Scientist: This site on UPF0102 protein GXX51_04460, a bacterial protein, poses two problems at once. A greasy helix face wants to be buried, while the loop and strand beside it expose backbone groups that want hydrogen-bonding partners, with positive charges scattered around. A 69-residue minibinder has to satisfy all of that. Here are the two chains.
Target sequence: MTASSKNLGAQGEELAARYLSACGYVILERNYRSPGGEIDIIAQDGAATCFIEVKTRRSLAYGQPGEHITREKRRRIIRSAISYLSKRGAAAATRACRFDVVYVIFDGATPGDEPRIELVRNAFTL
Starting binder: METVKIVAVLLNEDGTRIVILMEDEDGQMFYLIIENPTEEQKELVRRREYRELLRRVGIDAEGVELVLD

A model of the two together, with the target as the first chain:
């Protein structure tokens, strides 16, 4: 596996995980795979179990990365999340969960080509 | 009691867990796991009687808006 885009995605995910930890998230799992799809990061943010998509961009078109979560992408993420939850230990009461997106943007706008990181909490309600 | 909608329900392959994913009117999501469900509970899932399943565990769901088929 030698593709540059693969290395960028791996760098973006690692940066996202560190950013989330600095925000107080506790990383539970990375690169969760299920028959219905994948979840990049699963983490706890306070009482909420968060299912997190990482979007890495090297954008020359400044502005908004794809802000839309397509209906089909939402469906795949939910299928993977419920699969993950089905494999956890007992939950005696209802638990909060949330779907977040982290954008990691390498657009050259910062000195030293540092990426910009943007966390969007509860991204499915946008 | 008209504050939640059922988004997805999964009875796992070995029948040991039912996972119910829900959304309230503010868009907050939450889940419930029923461990070692009774045969009656599993039958309610198979018949897609999700509101009755939740009612029996003390949750009165407003409706069902399944994202998953």
């Amino acid at each position: 596996m030698t593709a540059s885009s693969k290395n960028l995605g791996a760098q973006g995910e690692e940066l996202a995980a560190r950013y989330l930890s600095a925000c107080g998230y506790v990383i539970l799992e990375r690169n969760y795979r299920s028959p219905g799809g994948e979840i990049d990061i699963i983490a706890q943010d306070g009482a909420a179990t968060c299912f997190i998509e990482v979007k890495t961009r090297r954008s020359l078109a400044y502005g908004q990365p794809g802000e839309h979560i397509t209906r089909e992408k939402r469906r795949r993420i939910i299928r993977s999340a419920i699969s993950y939850l089905s494999k956890r230990g007992a939950a005696a009461a209802t638990r909060a969960c949330r779907f977040d997106v982290v954008y990691v943007i390498f657009d050259g706008a910062t000195p030293g080509d540092e990426p910009r990181i943007e966390l969007v909490r509860n991204a499915f309600t946008l | 009691m008209e504050t939640v909608k059922i988004v997805a329900v999964l009875l796992n392959e070995d029948g040991t867990r039912i996972v119910i994913l829900m959304e309230d009117e503010d868009g907050q999501m939450f889940y419930l796991i029923i461990e070692n469900p009774t045969e009656e509970q599993k039958e309610l899932v198979r018949r897609r009687e999700y509101r009755e399943l939740l009612r029996r565990v003390g949750i009165d769901a407003e409706g069902v808006e399944l994202v998953l088929d």
How does the starting binder sit on the target?

Colleague: Target I78, I82 and L85 form the greasy helix face, S86 to R88 end the helix, G89 to T94 make the loop, and R95 to F99 the strand. The binder's strand 3 pairs with that strand through the backbones of M29 and Y31. On strand 2, V19 covers I82, L85 and S86, while the R17 side chain hydrogen-bonds to backbone at S86 and R88. L10 on strand 1 touches I82, and V67 and L68 reach R75 and I78. The structures are modelled, and every shift in binding we discuss is a computer's forecast, not an observation. Each mutant is compared with the incumbent, the best design so far.

Scientist: Basic question first: what is L10->R + Y31->F predicted to do to affinity for the target?

Colleague: Reduce it, so the starting design stays the incumbent. R10 still rests on target I82, and F31 keeps its packing on L85, R95 and C97 plus the backbone pairing with R95. M29 loses F99, and L68 loses R75. A likely reason is polarity: one change puts a charge against an isoleucine, the other removes a hydroxyl. The pair can't be separated here.

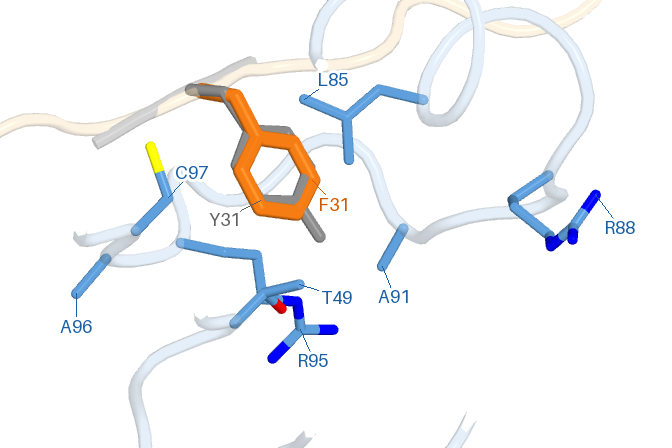
Close-up of Y31->F near target L85, R95 and C97, with the old side chain gray, the new one orange and the target's residues blue. Only one of the repeated predictions is pictured each time, with dashes for its possible hydrogen bonds; some don't hold up in repeat predictions, and the text doesn't count them.

Scientist: Choose a label for V19->W + I33->F: beneficial, detrimental or neutral?

Colleague: Detrimental, by a large predicted margin, and neither change is kept. V19 sits over target I82, L85 and S86, and I33 on strand 3 only grazes L85 and A91. With both enlarged, the model finds no placement it trusts, so there are no new contacts to read. Size is the probable trouble, since two bulky rings replace two modest side chains.

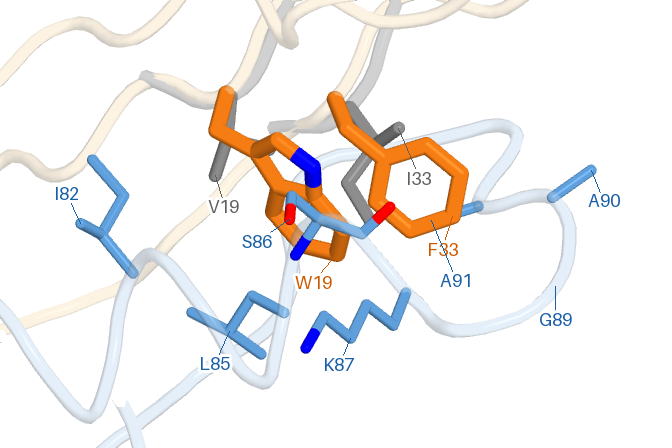
Close-up of I33->F and V19->W, laid onto the earlier design's pose, near target I82, L85, S86 and A91.

Scientist: And V19->E + L21->R? What does that do to the strength of the complex?

Colleague: It weakens it greatly in the prediction, so the incumbent stands. V19 has the same greasy contacts as before, and L21, also on strand 2, lightly touches target I78, I82 and C97. The mutant's pose is again unreliable. My inference is that charged groups are poorly suited to this oily helix face, though the result doesn't say which one hurts more.

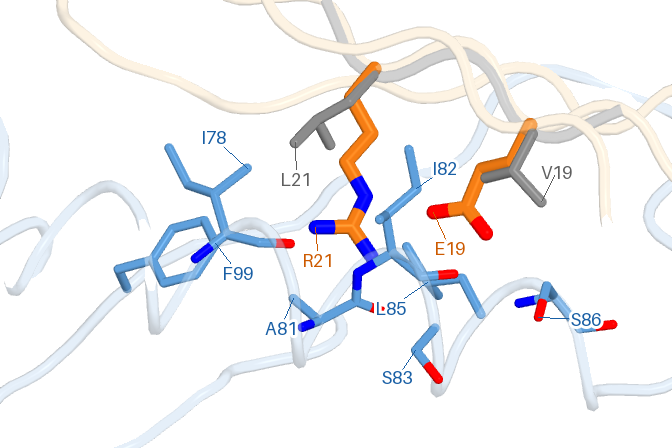
Close-up of V19->E and L21->R, laid onto the earlier design's pose, near target I78, I82, L85 and S86.

Scientist: Classify L21->R + M22->L as affinity-enhancing, affinity-reducing or neutral toward the target.

Colleague: Affinity-reducing, and strongly so by the model's reckoning; the incumbent is unchanged. L21 faces target I78, I82 and C97, while its neighbor M22 only brushes T94. No dependable pose comes back. Leucine for methionine swaps one greasy side chain for another, so the arginine at 21 looks the likelier culprit, but that is a guess from chemistry.

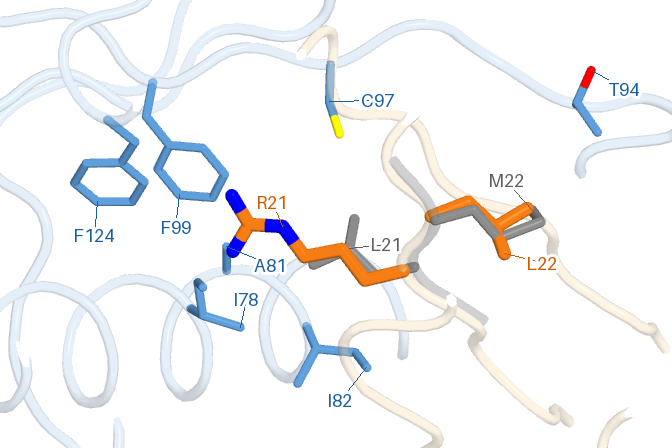
Close-up of L21->R and M22->L, laid onto the earlier design's pose, near target I78, I82, T94 and C97.

Scientist: True or false: L21->I + V67->L + L68->M makes the binder a weaker binder of the target.

Colleague: False; it is predicted to bind more strongly, and all three changes carry forward. I21 now packs firmly on target I82 and L85. In the C-terminal loop, L67 gives up V67's backbone hydrogen bond to R75 and most of its packing, and M68 moves from R75, I78 and R79 to I82. Better greasy cover of the helix may outweigh those losses, but the three changes came as a set.

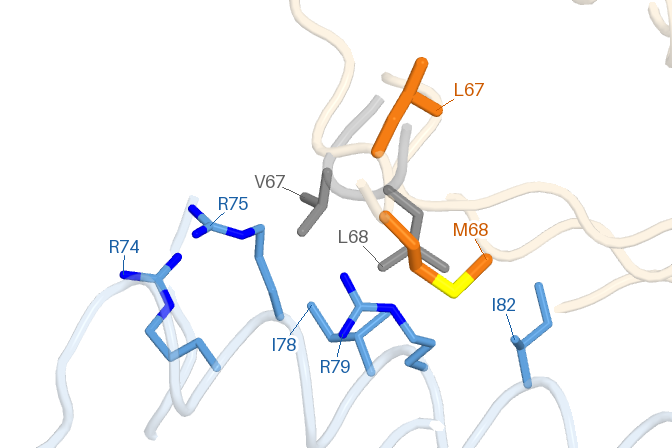
Close-up of L68->M and V67->L near target R75, I78, R79 and I82.

Scientist: From that new incumbent, what does E35->D + L67->N + D69->T do to affinity?

Colleague: It leaves affinity about where it was, according to the prediction, so none of the three is adopted. D35, on strand 3, still packs on target A90 as E35 did. N67 and T69 lose only faint touches, to R75 and R79 respectively. That fits a neutral result: the acid at 35 is kept, and the loop positions had little to lose.

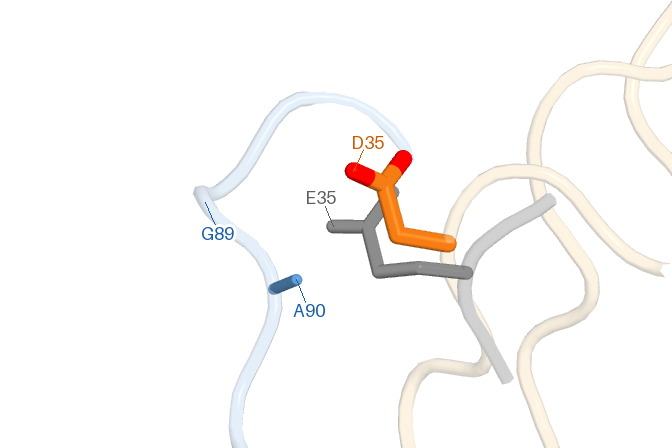
Close-up of E35->D near target G89 and A90.

Scientist: Label F30->M + E35->I: beneficial, detrimental or neutral?

Colleague: Neutral, as modelled, and the incumbent is retained. F30 on strand 3 packs on target R95; M30 merely skims R95, A96 and C97. I35 trades A90 for A91. Elsewhere, R17 gains a side-chain hydrogen bond to the backbone of G89, and I33 now packs on G89. Those gains may offset the lost aromatic contact with R95.

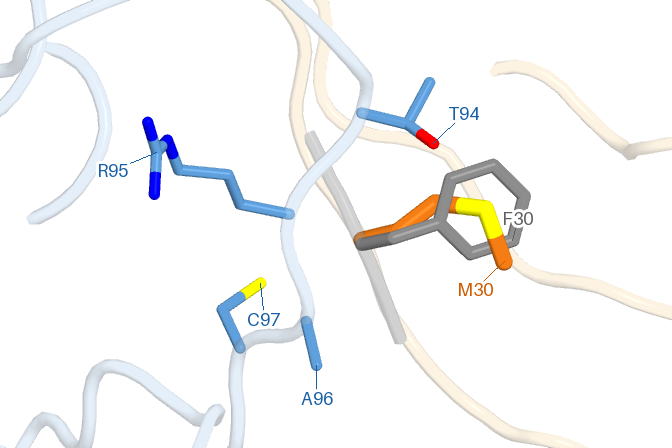
Close-up of F30->M near target T94, R95, A96 and C97.

Scientist: What does R17->Y + I33->F do to the strength of the complex?

Colleague: The model expects it to be much weaker, so both are dropped. R17's side chain hydrogen-bonds to the backbone of target S86; Y17 only packs there. F33 does gain S86, G89 and A90, and L67 and M68 pick up F124 and I78. But V19 loses L85 and S86, and V7 loses I78. The larger ring at 33 may be crowding its surroundings, at the cost of better contacts.

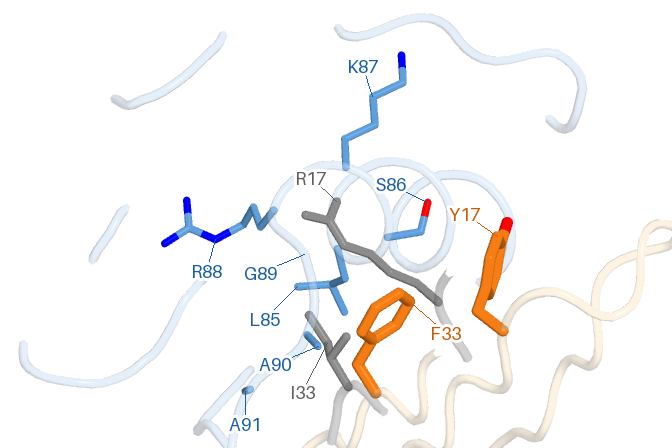
Close-up of I33->F and R17->Y near target S86, R88, G89 and A90.

Scientist: Is R17->F + Y31->F affinity-enhancing, affinity-reducing or neutral?

Colleague: Affinity-reducing, with a large predicted drop, and the incumbent holds. Before the changes, R17 bonds to the S86 backbone, and Y31 packs on target L85, R95, A96 and C97 while pairing with R95. Afterward the model can't settle on a pose. Both replacements discard polar groups, which is a plausible reason, but their separate effects are unknown.

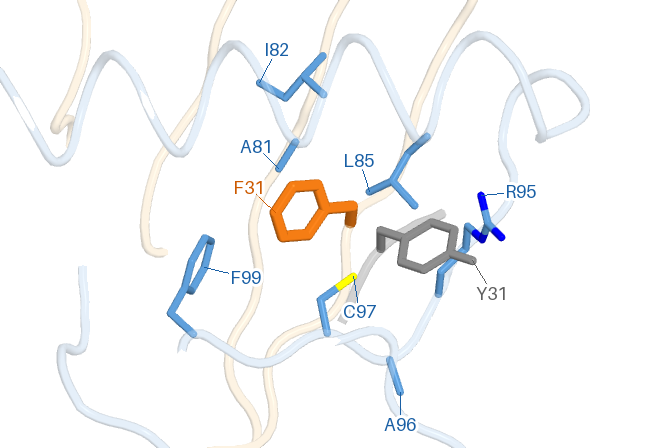
Close-up of Y31->F near target L85, R95, A96 and C97.

Scientist: True or false: M29->I + L32->M gives a weaker binder.

Colleague: True; it is predicted to be far weaker, so neither change stays. Yet I29 keeps its backbone pairing with target C97 and its packing on C97 and F99, and adds L126. M32 still packs on T94, and M68 gains I78. The contacts don't explain this result, and I wouldn't force a reason onto it.

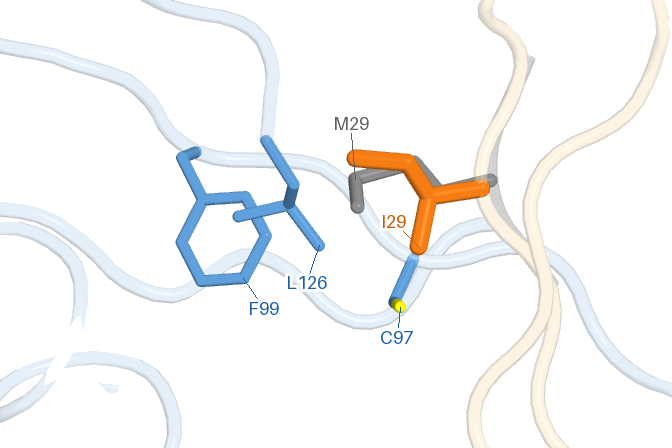
Close-up of M29->I near target C97, F99 and L126.

Scientist: How does A8->P + R17->M affect affinity?

Colleague: It lowers it in the prediction, and the incumbent remains. A8 on strand 1 grazes target I78 and I82; P8 touches nothing steadily. M17 packs on S86 but can't replace arginine's hydrogen bond to its backbone. I21 gains L126, and E23 and M29 gain T125, without rescuing the mutant. The lost polar contact at 17 is a reasonable suspect, with proline in a strand another.

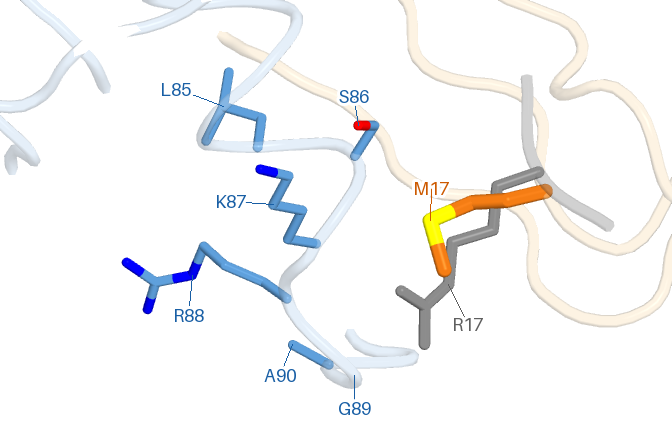
Close-up of R17->M near target S86, K87, R88 and G89.

Scientist: A8->F + I21->M + Y31->T: beneficial, detrimental or neutral?

Colleague: Detrimental, and severely so in the model; nothing is carried over. A8 is a small residue near target I78 and I82, I21 packs on I82 and L85, and Y31 spans L85 and R95 to C97. The mutant has no trustworthy pose. Losing the tyrosine's aromatic ring could account for much of it, but with three changes at once that stays open.

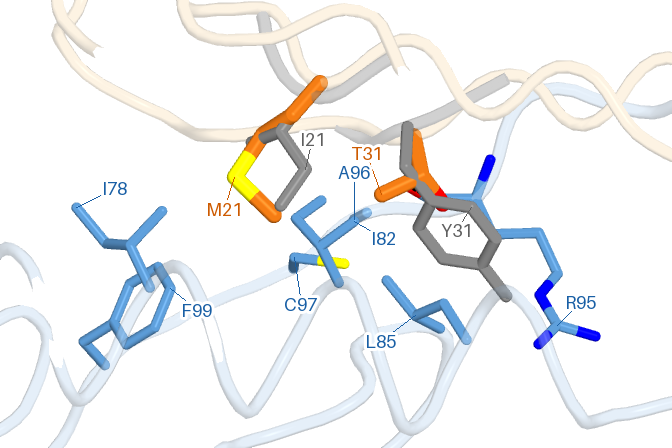
Close-up of Y31->T and I21->M near target I82, L85, R95 and C97.

Scientist: What happens to the strength of the complex with L10->E + R48->G + M68->L?

Colleague: Nothing notable is predicted, so the incumbent keeps its place. E10 still packs on target I82, R48 has no steady contact before or after its change, and L68 returns to R75, I78 and R79. N12 gains a hydrogen bond to S86, and Y31 gains packing on G89 and a side-chain hydrogen bond to the A90 backbone. V7 loses I78 and E35 loses A90, so gains and losses may roughly cancel.

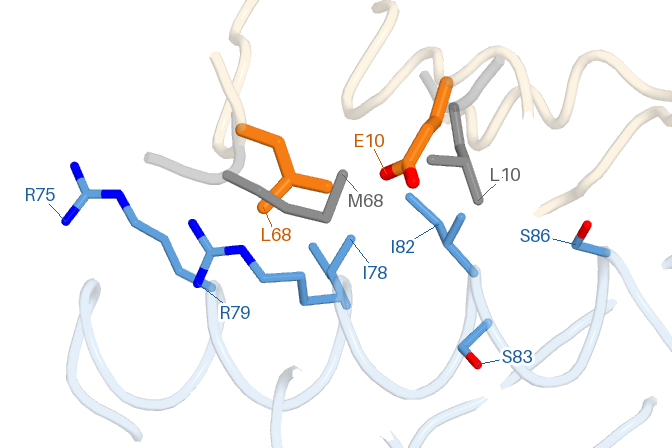
Close-up of M68->L and L10->E near target R75, I78, I82 and S86.

Scientist: Classify F30->G + Y31->F + D69->T for me.

Colleague: Affinity-reducing, the model says, and the incumbent is kept. G30 has no side chain to pack on target R95 and only skims T94 to C97, while L32 loses its packing on T94. F31 keeps Y31's listed contacts, and T69 drops a faint touch on R79. Lost greasy surface at 30 is one likely cause; the missing tyrosine hydroxyl may be another.

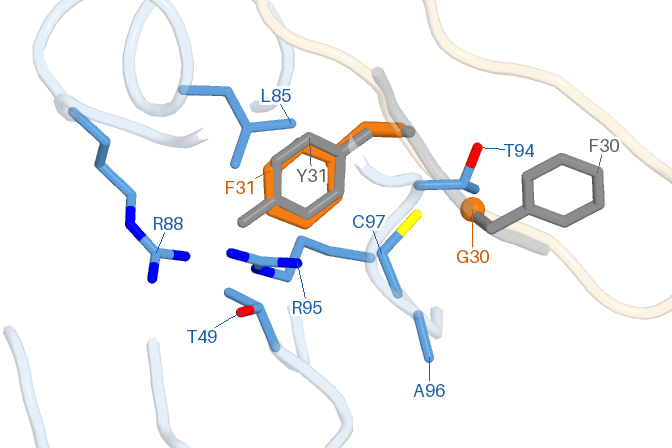
Close-up of Y31->F and F30->G near target L85, T94, R95 and C97.

Scientist: True or false: R17->M + F30->M + L32->I makes a weaker binder.

Colleague: True, and by a wide predicted margin, so all three are discarded. M17 packs on target S86 without the hydrogen bond to its backbone, M30 only skims R95, and I32 barely meets T94, where L32 packs. V7 also lets go of I78. F30->M came through earlier beside E35->I at no predicted cost, so suspicion falls more on 17 and 32.

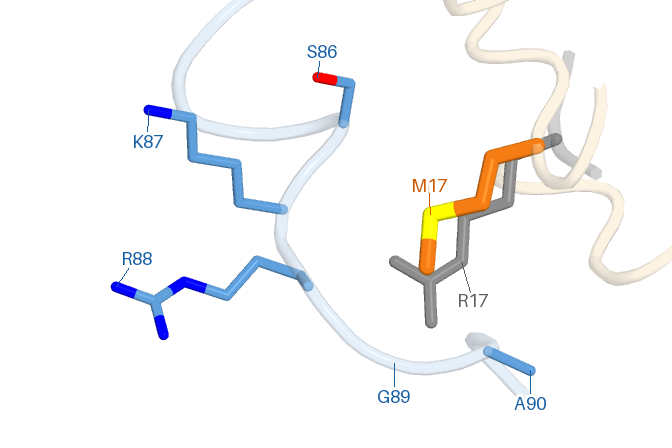
Close-up of R17->M near target S86, K87, R88 and G89.

Scientist: What does V19->A + I33->V do to affinity?

Colleague: Raises it, on the model's estimate, and both changes join the incumbent. A19 still packs on target I82, L85 and S86, and V33 now packs properly on G89 and A91. R17 gains a side-chain hydrogen bond to the G89 backbone, and Y31 gains G89 packing and one to the A90 backbone. E35 loses A90. Trimming both side chains may let the binder fit the loop more closely.

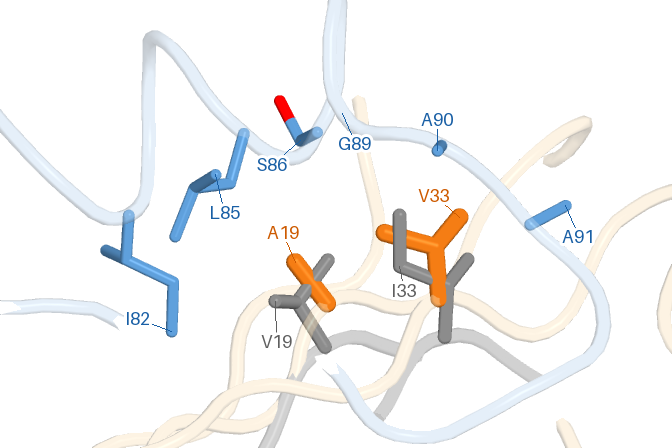
Close-up of V19->A and I33->V near target I82, L85, G89 and A91.

Scientist: And a label for L10->E + I20->L + G63->N on top of that?

Colleague: Beneficial, in the model's view, and all three are taken up. L10 packs on target I82 and S83; E10 packs on I82 and S86 and adds a hydrogen bond to S86. L20 grazes I82 just as I20 did, and position 63 has no steady contact either way. A8 gains I82, M29 gains T125, and V33 pairs with the A92 backbone, while L67 loses R75 and I78. A polar acid beside a serine is a sensible match, though E10 isn't tested alone.

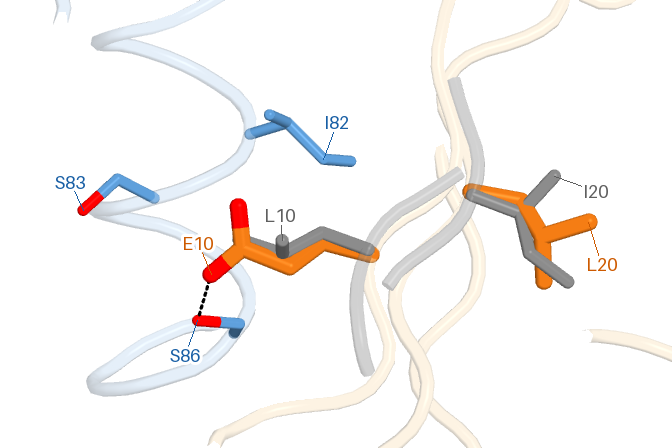
Close-up of L10->E and I20->L near target I82, S83 and S86.

Scientist: So which design finishes on top?

Colleague: That last mutant, predicted to bind far more strongly than the starting binder.
Final binder: METVKIVAVELNEDGTRIALIMEDEDGQMFYLVIENPTEEQKELVRRREYRELLRRVGIDAENVELLMD

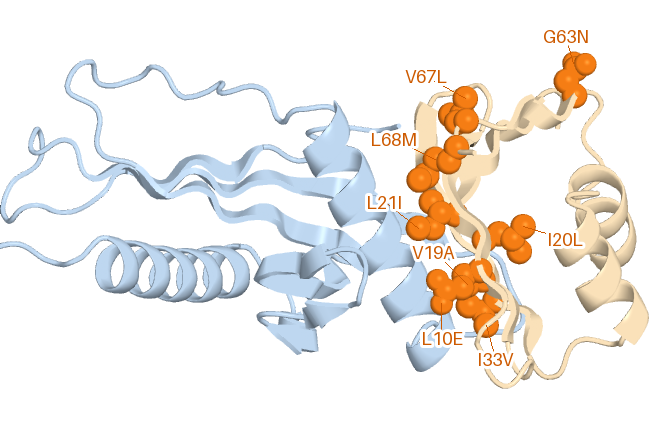
The whole final complex, with the target pale blue, the binder pale orange, and the side chains that differ from the start as orange spheres.

Scientist: What does this target want from a binder, then?

Colleague: The predictions favor a tyrosine at 31, against target L85 and R95; phenylalanine and threonine appear only in losing mutants. They favor arginine at 17 for the backbone around S86 to G89, since tyrosine, phenylalanine and methionine all lose there. Both lessons come from combined changes.

Against I82 and L85, position 19 should be small and 21 greasy, with isoleucine the best seen. Avoid tryptophan or glutamate at 19 and arginine at 21. At 33, near the loop, valine looks better than isoleucine, and phenylalanine fares badly. Keep 8 small, and leave M29 and L32 alone, though why they matter is unclear.

Glutamate at 10 suits S86 in the final design, but was only neutral in an earlier combination. Positions 30 and 35 are more forgiving: methionine at 30 and aspartate or isoleucine at 35 cost nothing noticeable, though glycine at 30 sits in a losing trio. In short, cover the helix with modest greasy side chains, and keep the polar groups that reach the backbone at its end and in the loop.